Interviewer: What stands out at this site on the target, a C-type lectin domain-containing protein from Cypriniformes fish?

Designer: A loop arginine, which meets acidic, amide and aromatic side chains from our two-helix minibinder. Every structure and binding outcome we discuss is computed, not measured.

Interviewer: The target sequence is: MAVMRGLVLLFFVFSVDNAAAEVCSIGWTPFVVECFKFFPQAVDWVVAEKNCQSLDGNLASVRRPQQNDFLLSLIPVNTRVWIGGHDGEMENQWLYSDGTRFIYTNWCNSQPDNFRASEHCLELSYTDNRCWNDESCSTTLGYICARRPR

The starting binder, 92 residues long, is: DIIIIILIILFIIQFIRFISAAKNLIMVDKENEEMEEERERRPPRTPREREEAEAQEETDREYEEEALERFLRQLDKLLAQLAILLAFMAEA

Folding the sequences together gives this model.
């Protein structure tokens, strides 16, 4: 009886640990298989990416229109944010910092325009058009991080 | 018995997580159907558009595979919690 109760208590502790896995940390919002968080601090794109990496993630990639709608729900109205797209190595060769292929797009009208032929980064805008714009990577904006649950 | 009550609460929590994973898989399946319907409405017309459509189809499959894998993991955890609860109730 006592030994059997001890064994069940050990399984209970293991069960609690097992149940705690696969959840997003406090302040992160789940969507499909990832956790997302909006950071309102305005920083340039490289700093935003480094901040996400320090949290074991990357700037968010957008792979489908449903994911685009979800990310917009995380930010205030009339807010512009960094996500993980950039074309710094070659003009018009867009890549995501998390290694995801750059296939789905939601560019605003006449975007990307590559104004001033400088390195450009991807911004998501919660404005009337709710679309993407290329912006100088040195501009300071808030950002969205993505990471897998633990 | 307090231990049995705690185990029941943990099982309910895991059941909720399992239901959430099931709803997520259903949502991904519906989203994949929407992607296929849009592709039928606007079929690719150039070789570049075909390559992009094929890459998007692969992405859609990967999304469903990840959602399914998460669902199966939550099912395994739920069954393990049930086994623990039943074993403890049998010893009571």
């Amino acid at each position: 009886m006592a030994v059997m109760r001890g064994l069940v208590l050990l399984f209970f502790v293991f069960s609690v640990d097992n149940a705690a896995a696969e959840v997003c940390s406090i302040g992160w919002t789940p969507f499909v298989v990832e956790c997302f968080k909006f950071f309102p601090q305005a920083v340039d794109w490289v700093v935003a990416e480094k901040n996400c990496q320090s949290l074991d993630g990357n700037l968010a990639s957008v792979r489908r229109p449903q994911q685009n709608d979800f990310l917009l729900s995380l930010i205030p109205v009339n807010t512009r944010v960094w996500i993980g797209g950039h074309d710094g190595e070659m003009e018009n060769q867009w890549l995501y910092s998390d290694g995801t292929r750059f296939i789905y797009t939601n560019w605003c009208n006449s975007q990307p325009d590559n104004f001033r032929a400088s390195e450009h980064c991807l911004e998501l805008s919660y404005t009337d058009n709710r679309c993407w714009n290329d912006e100088s990577c040195s501009t300071t904006l808030g950002y969205i991080c993505a990471r897998r649950p633990r | 018995d307090i231990i049995i009550i705690i185990l029941i609460i943990l099982f309910i929590i895991q059941f909720i997580r399992f239901i959430s994973a099931a709803k997520n898989l259903i949502m991904v399946d519906k989203e994949n159907e929407e992607m296929e319907e849009e592709r039928e409405r606007r079929p690719p017309r150039t070789p570049r558009e075909r390559e992009e459509a094929e890459a998007q189809e692969e992405t859609d499959r990967e999304y469903e595979e990840e959602a399914l894998e998460r669902f199966l993991r939550q099912l395994d955890k739920l069954l393990a919690q049930l086994a623990i609860l039943l074993a403890f109730m049998a010893e009571a």

That is our initial baseline, and all swaps are in the binder. One candidate carries leucine 10 to valine and isoleucine 84 to methionine, where the originals touch target Val16 and Phe11 respectively. True or false: binding strengthens.

Designer: False; predicted binding is essentially unchanged, so the baseline stays. Val10 rests against target Phe12 instead, and Met84 finds no lasting partner. Those original contacts seem dispensable.

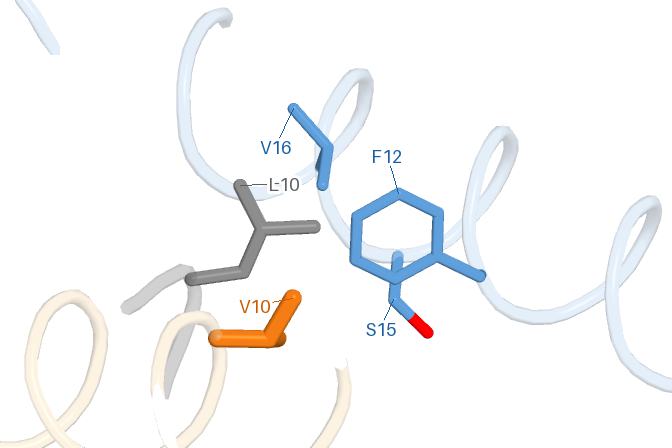
Leucine 10 to valine near target Phe12, Ser15 and Val16, with the old side chain gray, the new orange and target residues blue. Here and below, any dashes link polar atoms that lie close in one sampled model; only those that persist from model to model count as bonds in the text.

Interviewer: Asn32 hydrogen-bonds to that arginine, target Arg64, and Phe88 touches target Val8. With asparagine 32 to aspartate and phenylalanine 88 to tyrosine, would binding suffer?

Designer: No, it is predicted to hold steady. Asp32 forms a salt bridge with Arg64, and Tyr88 still meets Val8. Both swaps preserve shape, which may explain the tie. Neither is kept.

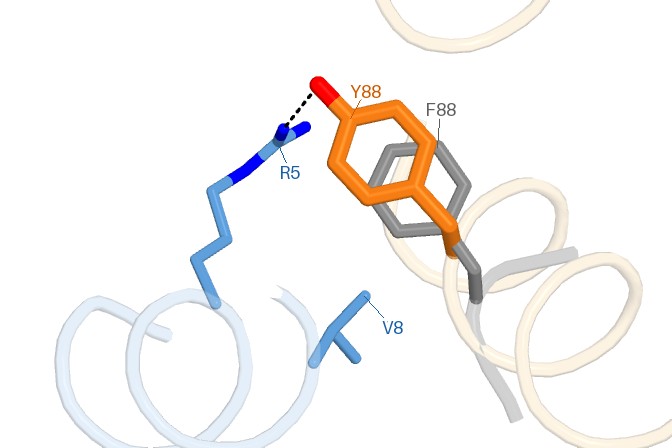
Phenylalanine 88 to tyrosine beside target Arg5 and Val8.

Interviewer: Met35 lies against target Pro65, and Glu58 pairs with target Arg101. What happens with methionine 35 to phenylalanine and glutamate 58 to phenylalanine?

Designer: Binding probably deteriorates sharply, and no reliable complex emerges. A rigid ring may fit poorly beside Pro65, or the missing charge pair may matter. The baseline stands.

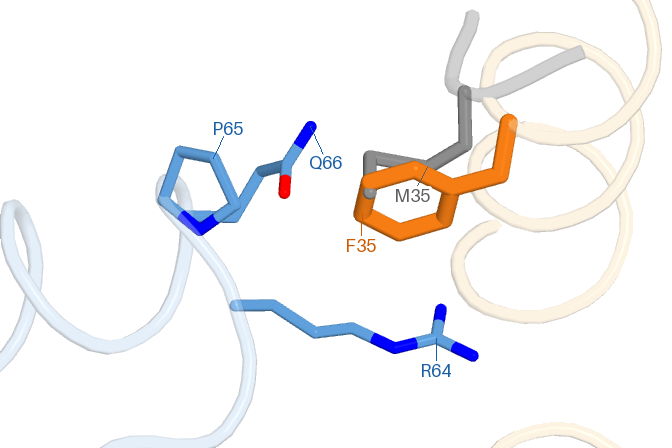
Methionine 35 to phenylalanine near target Arg64, Pro65 and Gln66.

Interviewer: Glu31 and Asp60 both form salt bridges with target Arg64, and Glu31 also touches target Gln66. Is glutamate 31 to threonine with aspartate 60 to glutamate likely to gain or lose affinity?

Designer: Likely to lose a great deal, with the binder's placement uncertain. One carboxylate disappears and the other reaches farther, plausibly upsetting the arrangement around Arg64.

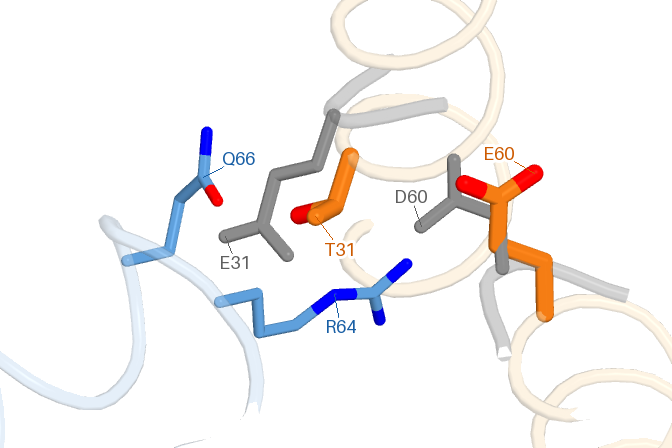
Glutamate 31 to threonine and aspartate 60 to glutamate around target Arg64 and Gln66.

Interviewer: Suppose we introduce tyrosine 63 to proline and isoleucine 84 to serine. Tyr63 lies against target Val32, Arg63 and Arg64 and hydrogen-bonds to Gln67; Ile84 touches target Phe11.

Designer: Predicted binding decreases steeply, leaving no trustworthy arrangement. I suspect the proline, which removes a broad ring and tends to break helices, but the serine could contribute.

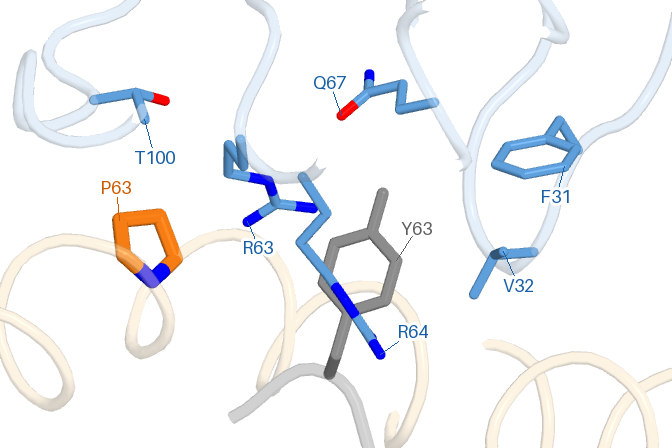
Tyrosine 63 to proline, overlaid on the earlier pose, near target Val32, Arg63, Arg64 and Gln67.

Interviewer: Take glutamate 31 to tyrosine, at the bridge to target Arg64, with alanine 55 to leucine, where alanine touches target Ile103. True or false: binding strengthens.

Designer: False; predicted binding gets much weaker, and the fit is unresolved. Tyrosine cannot supply the negative charge, and leucine may crowd Ile103.

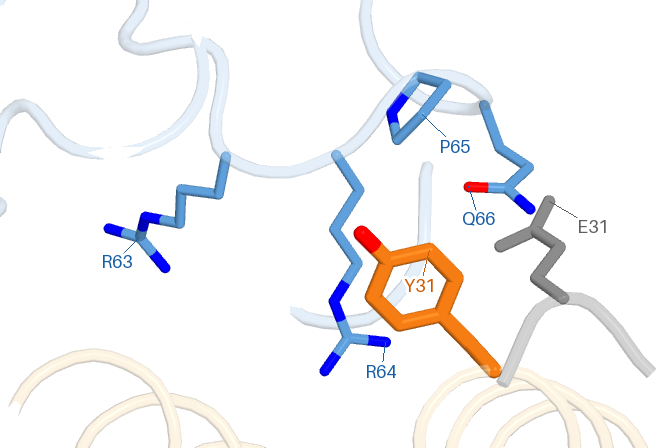
Glutamate 31 to tyrosine near target Arg63, Arg64, Pro65 and Gln66.

Interviewer: Leu7 touches target Phe12, and Gln56 hydrogen-bonds to the backbone of target Arg63. Would binding suffer with leucine 7 to valine and glutamine 56 to threonine?

Designer: Yes, it is expected to suffer. Val7 retains Phe12, but Thr56 only grazes target Ile103. Threonine may be too short for the backbone bond, and both replacements suit helices less well.

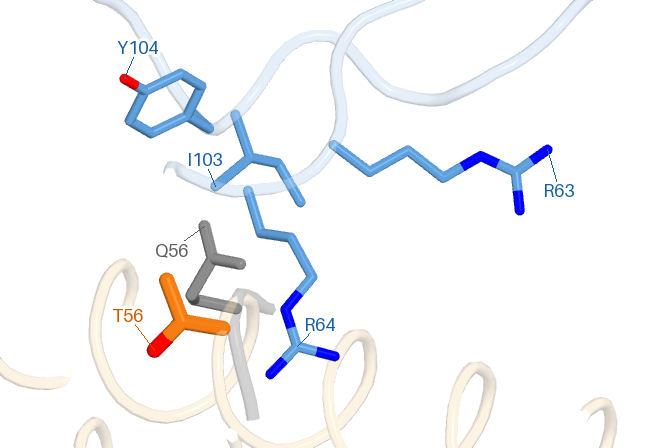
Glutamine 56 to threonine near target Arg63, Arg64, Ile103 and Tyr104.

Interviewer: What happens with methionine 35 to leucine, beside target Pro65, and glutamate 91 to serine, where glutamate just brushes target Met4?

Designer: Binding probably stays level, so we keep the baseline. Leu35 still meets Pro65, Ser91 has no steady partner, and binder Glu34 loses its hydrogen bond to target Gln66. Leucine seems a fair substitute for methionine's hydrophobic chain.

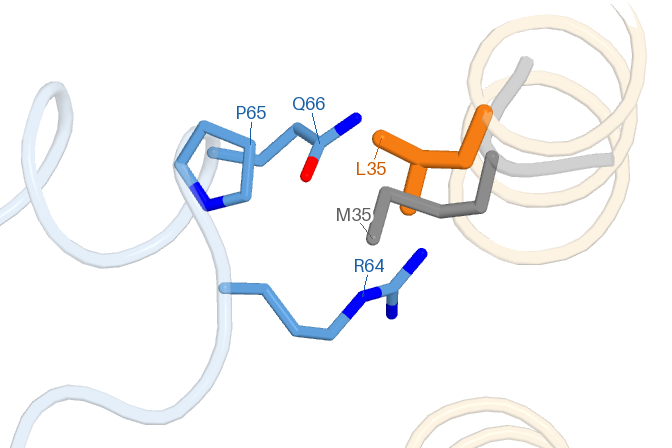
Methionine 35 to leucine near target Arg64, Pro65 and Gln66.

Interviewer: Ala55 touches target Ile103, and Ala67 skims target Val33. Assess alanine 55 to serine with alanine 67 to serine: gain or loss?

Designer: Likely neither; affinity probably holds, and neither swap carries forward. Ser55 keeps Ile103 and hydrogen-bonds to target Arg101, while Ser67 skims target Val32 and Val33. The new bond may merely replace one with water.

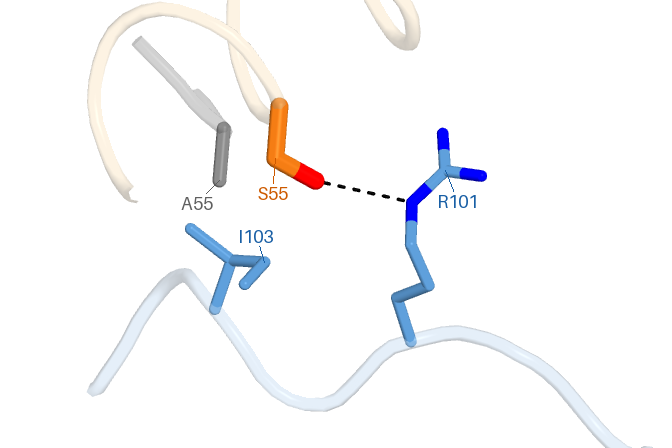
Alanine 55 to serine beside target Arg101 and Ile103.

Interviewer: Say we introduce glutamine 56 to proline and arginine 73 to tyrosine. The originals bond to the target's Arg63 backbone and pair with its Glu22, respectively.

Designer: Predicted binding decreases heavily, with no dependable docking. Proline could distort the second helix, and tyrosine gives up the charge pairing. Either might be responsible.

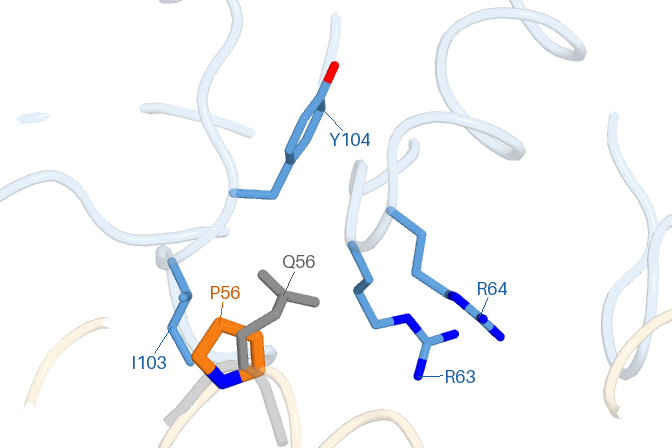
Glutamine 56 to proline near target Arg63, Arg64, Ile103 and Tyr104.

Interviewer: True or false: methionine 35 to tryptophan, against target Pro65, with phenylalanine 88 to valine, against target Val8, strengthens binding.

Designer: False; computed binding is far weaker and the complex uncertain. Both aromatics at 35 accompany large losses while leucine is tolerated, suggesting limited room, though each comes with another swap.

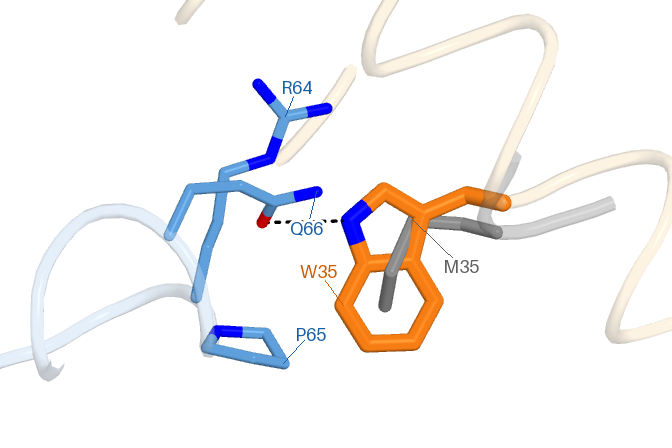
Methionine 35 to tryptophan near target Arg64, Pro65 and Gln66.

Interviewer: Asn24 touches target Val32 and hydrogen-bonds to its backbone, while Tyr63 spans Val32 and the target's arginine loop. Would asparagine 24 to histidine with tyrosine 63 to arginine hurt binding?

Designer: Yes, badly, in the prediction; the binder finds no convincing position. The new arginine would face the target's own Arg63 and Arg64, inviting repulsion, and histidine may miss the backbone bond.

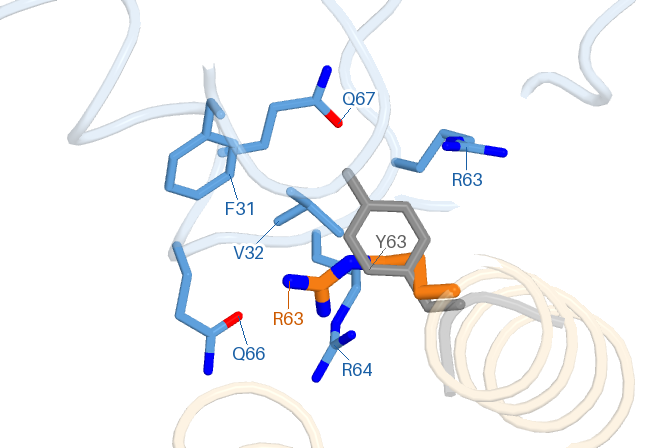
Tyrosine 63 to arginine, overlaid on the earlier pose, near target Val32, Arg63, Arg64 and Gln67.

Interviewer: Asp1 has no regular target contact, and Val28 sits against target Val32. What happens with aspartate 1 to glutamine and valine 28 to aspartate?

Designer: Binding probably deteriorates severely, and the geometry is unreliable. The likelier cause is Asp28, since burying a charge against valine costs favorable contact with water.

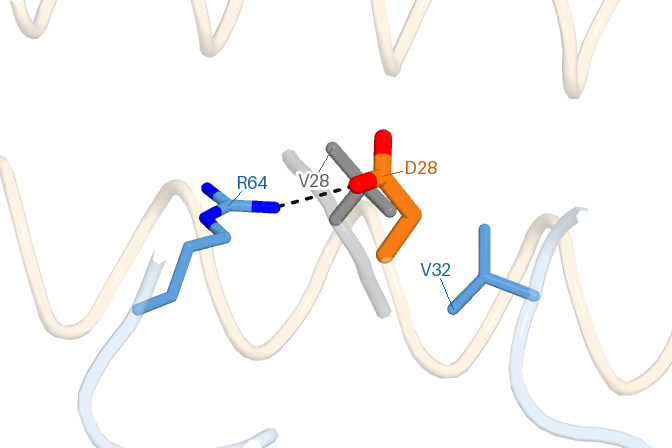
Valine 28 to aspartate beside target Val32 and Arg64.

Interviewer: Glu31 and Tyr63 both contact target Arg64. Does glutamate 31 to tyrosine with tyrosine 63 to histidine gain or lose affinity?

Designer: It likely loses a lot, with no well-defined complex. Arg64 would lose an acidic partner and face a smaller, more polar ring at 63. The baseline is still the starting design.

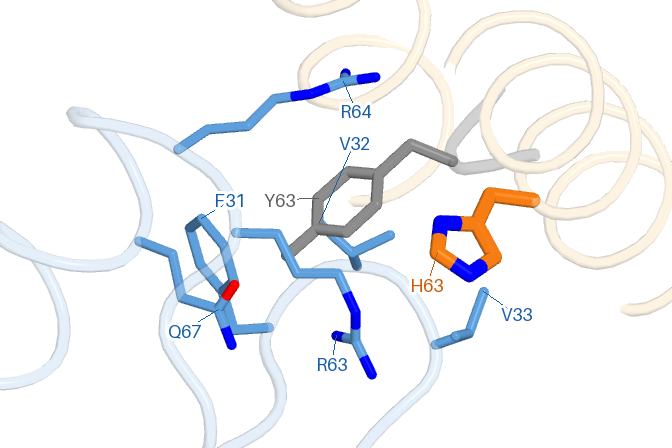
Tyrosine 63 to histidine near target Val32, Val33, Arg63 and Arg64.

Interviewer: Suppose we introduce isoleucine 9 to threonine and isoleucine 12 to glutamine. Neither isoleucine has a steady target contact.

Designer: Predicted binding increases, and this becomes the baseline. Thr9 still has no partner, but Gln12 lies against target Phe11 and Phe14. The pose shifts: binder Ile16 now meets target Ser15, Ala19 and Glu22, while binder Ile6, Leu7 and Leu10 leave target Phe12 and Val16. A less greasy first helix may settle differently, though neither swap can be credited alone.

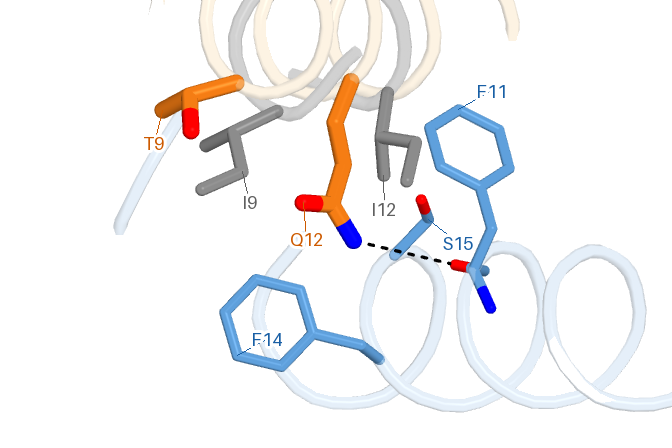
Isoleucine 12 to glutamine and isoleucine 9 to threonine near target Phe11, Phe14 and Ser15, with the old binder overlaid on the new pose.

Interviewer: In this baseline, Gln56 bonds to the target's Arg63 backbone and touches its Ile103; Tyr63 covers target Val32, Val33, Arg63 and Arg64. True or false: glutamine 56 to isoleucine with tyrosine 63 to tryptophan strengthens binding.

Designer: False; modelled binding gets much weaker. Trp63 keeps those neighbors and adds target Phe31 and Gln67, while Ile56 touches target Arg64 without the backbone bond. Binder Glu31 and Glu34 lose target Gln66, and binder Glu66 trades target Arg63 for Arg148. The added bulk may displace the polar network, so broader contact need not help.

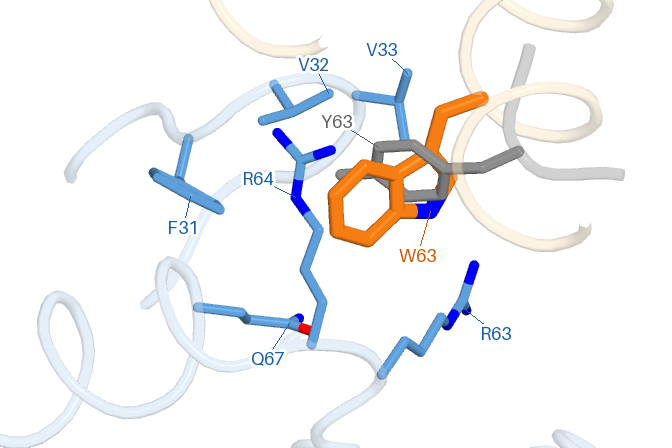
Tyrosine 63 to tryptophan among target Phe31, Val32, Val33, Arg63, Arg64 and Gln67.

Interviewer: Ile8 has no consistent target partner, and Thr59 rests on target Arg63. With isoleucine 8 to alanine and threonine 59 to asparagine, would binding suffer?

Designer: No, it is actually predicted to improve, so both swaps enter the baseline. Asn59 hydrogen-bonds to the Arg63 backbone and touches target Ile103, while Ala8 stays uninvolved. Binder Gln56 gives up its bond to that backbone, and binder Glu34 its bond to target Gln66. Asparagine's amide may be better placed for the job, although the alanine could also help.

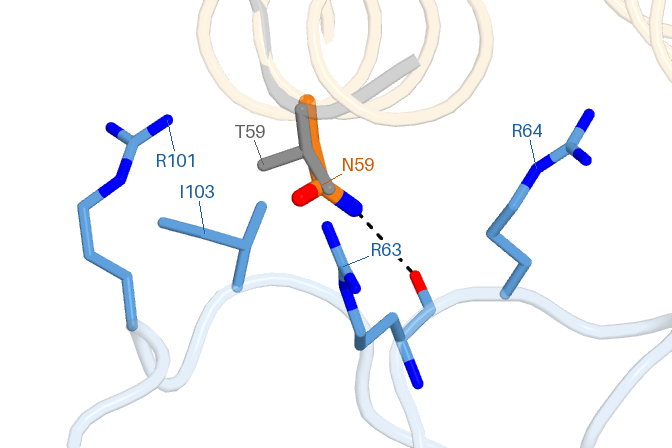
Threonine 59 to asparagine near target Arg63, Arg64, Arg101 and Ile103.

Interviewer: Ile13 now touches target Glu22, and Glu31 still engages target Arg64 and Gln66. What happens with isoleucine 13 to valine and glutamate 31 to isoleucine?

Designer: Binding probably deteriorates greatly. Val13 hardly reaches Glu22, and Ile31 keeps both neighbors but cannot form the salt bridge. Binder Arg17 also loses its bond to the Glu22 backbone. Every candidate lacking Glu31 fares far worse, which points to its charge, though none changes it alone.

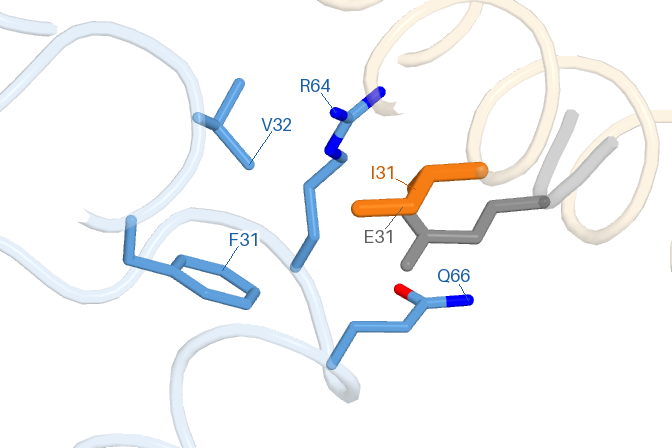
Glutamate 31 to isoleucine near target Phe31, Val32, Arg64 and Gln66.

Interviewer: Which design comes out best?

Designer: The one combining isoleucine 8 to alanine, isoleucine 9 to threonine, isoleucine 12 to glutamine and threonine 59 to asparagine. Its predicted binding is far better than the start's, with a confidently modelled interface.

Its sequence is: DIIIIILATLFQIQFIRFISAAKNLIMVDKENEEMEEERERRPPRTPREREEAEAQEENDREYEEEALERFLRQLDKLLAQLAILLAFMAEA

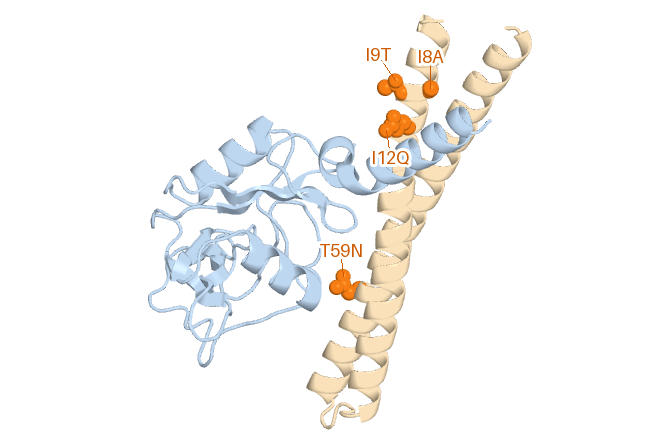
The final complex, with the target pale blue, the binder pale orange and side chains changed from the start as orange spheres.

Interviewer: So what does this target want from a binder?

Designer: The predictions favor acidic and polar partners for its arginines: binder Glu31, Asp60 and Asn32 around Arg64, Glu66 at Arg63, and Glu62 at Arg101. They favor amides that reach target backbone, Asn24 at Val32 and Asn59 at Arg63, with glutamine retained at 56.

For packing, they favor binder Tyr63 across target Val32, Val33 and the arginine loop, Val28 against target Val32, methionine or leucine at 35 against target Pro65, and a small residue at 55 beside target Ile103. Binder Ile13, Ile16 and Arg17 gather around target Glu22, and the first helix seems better with fewer isoleucines at 8, 9 and 12.

Since the swaps come in pairs, the cautions are inferences: avoid removing the acid at 31, replacing Tyr63, placing aromatics at 35 or a charge at 28, and putting proline in the second helix.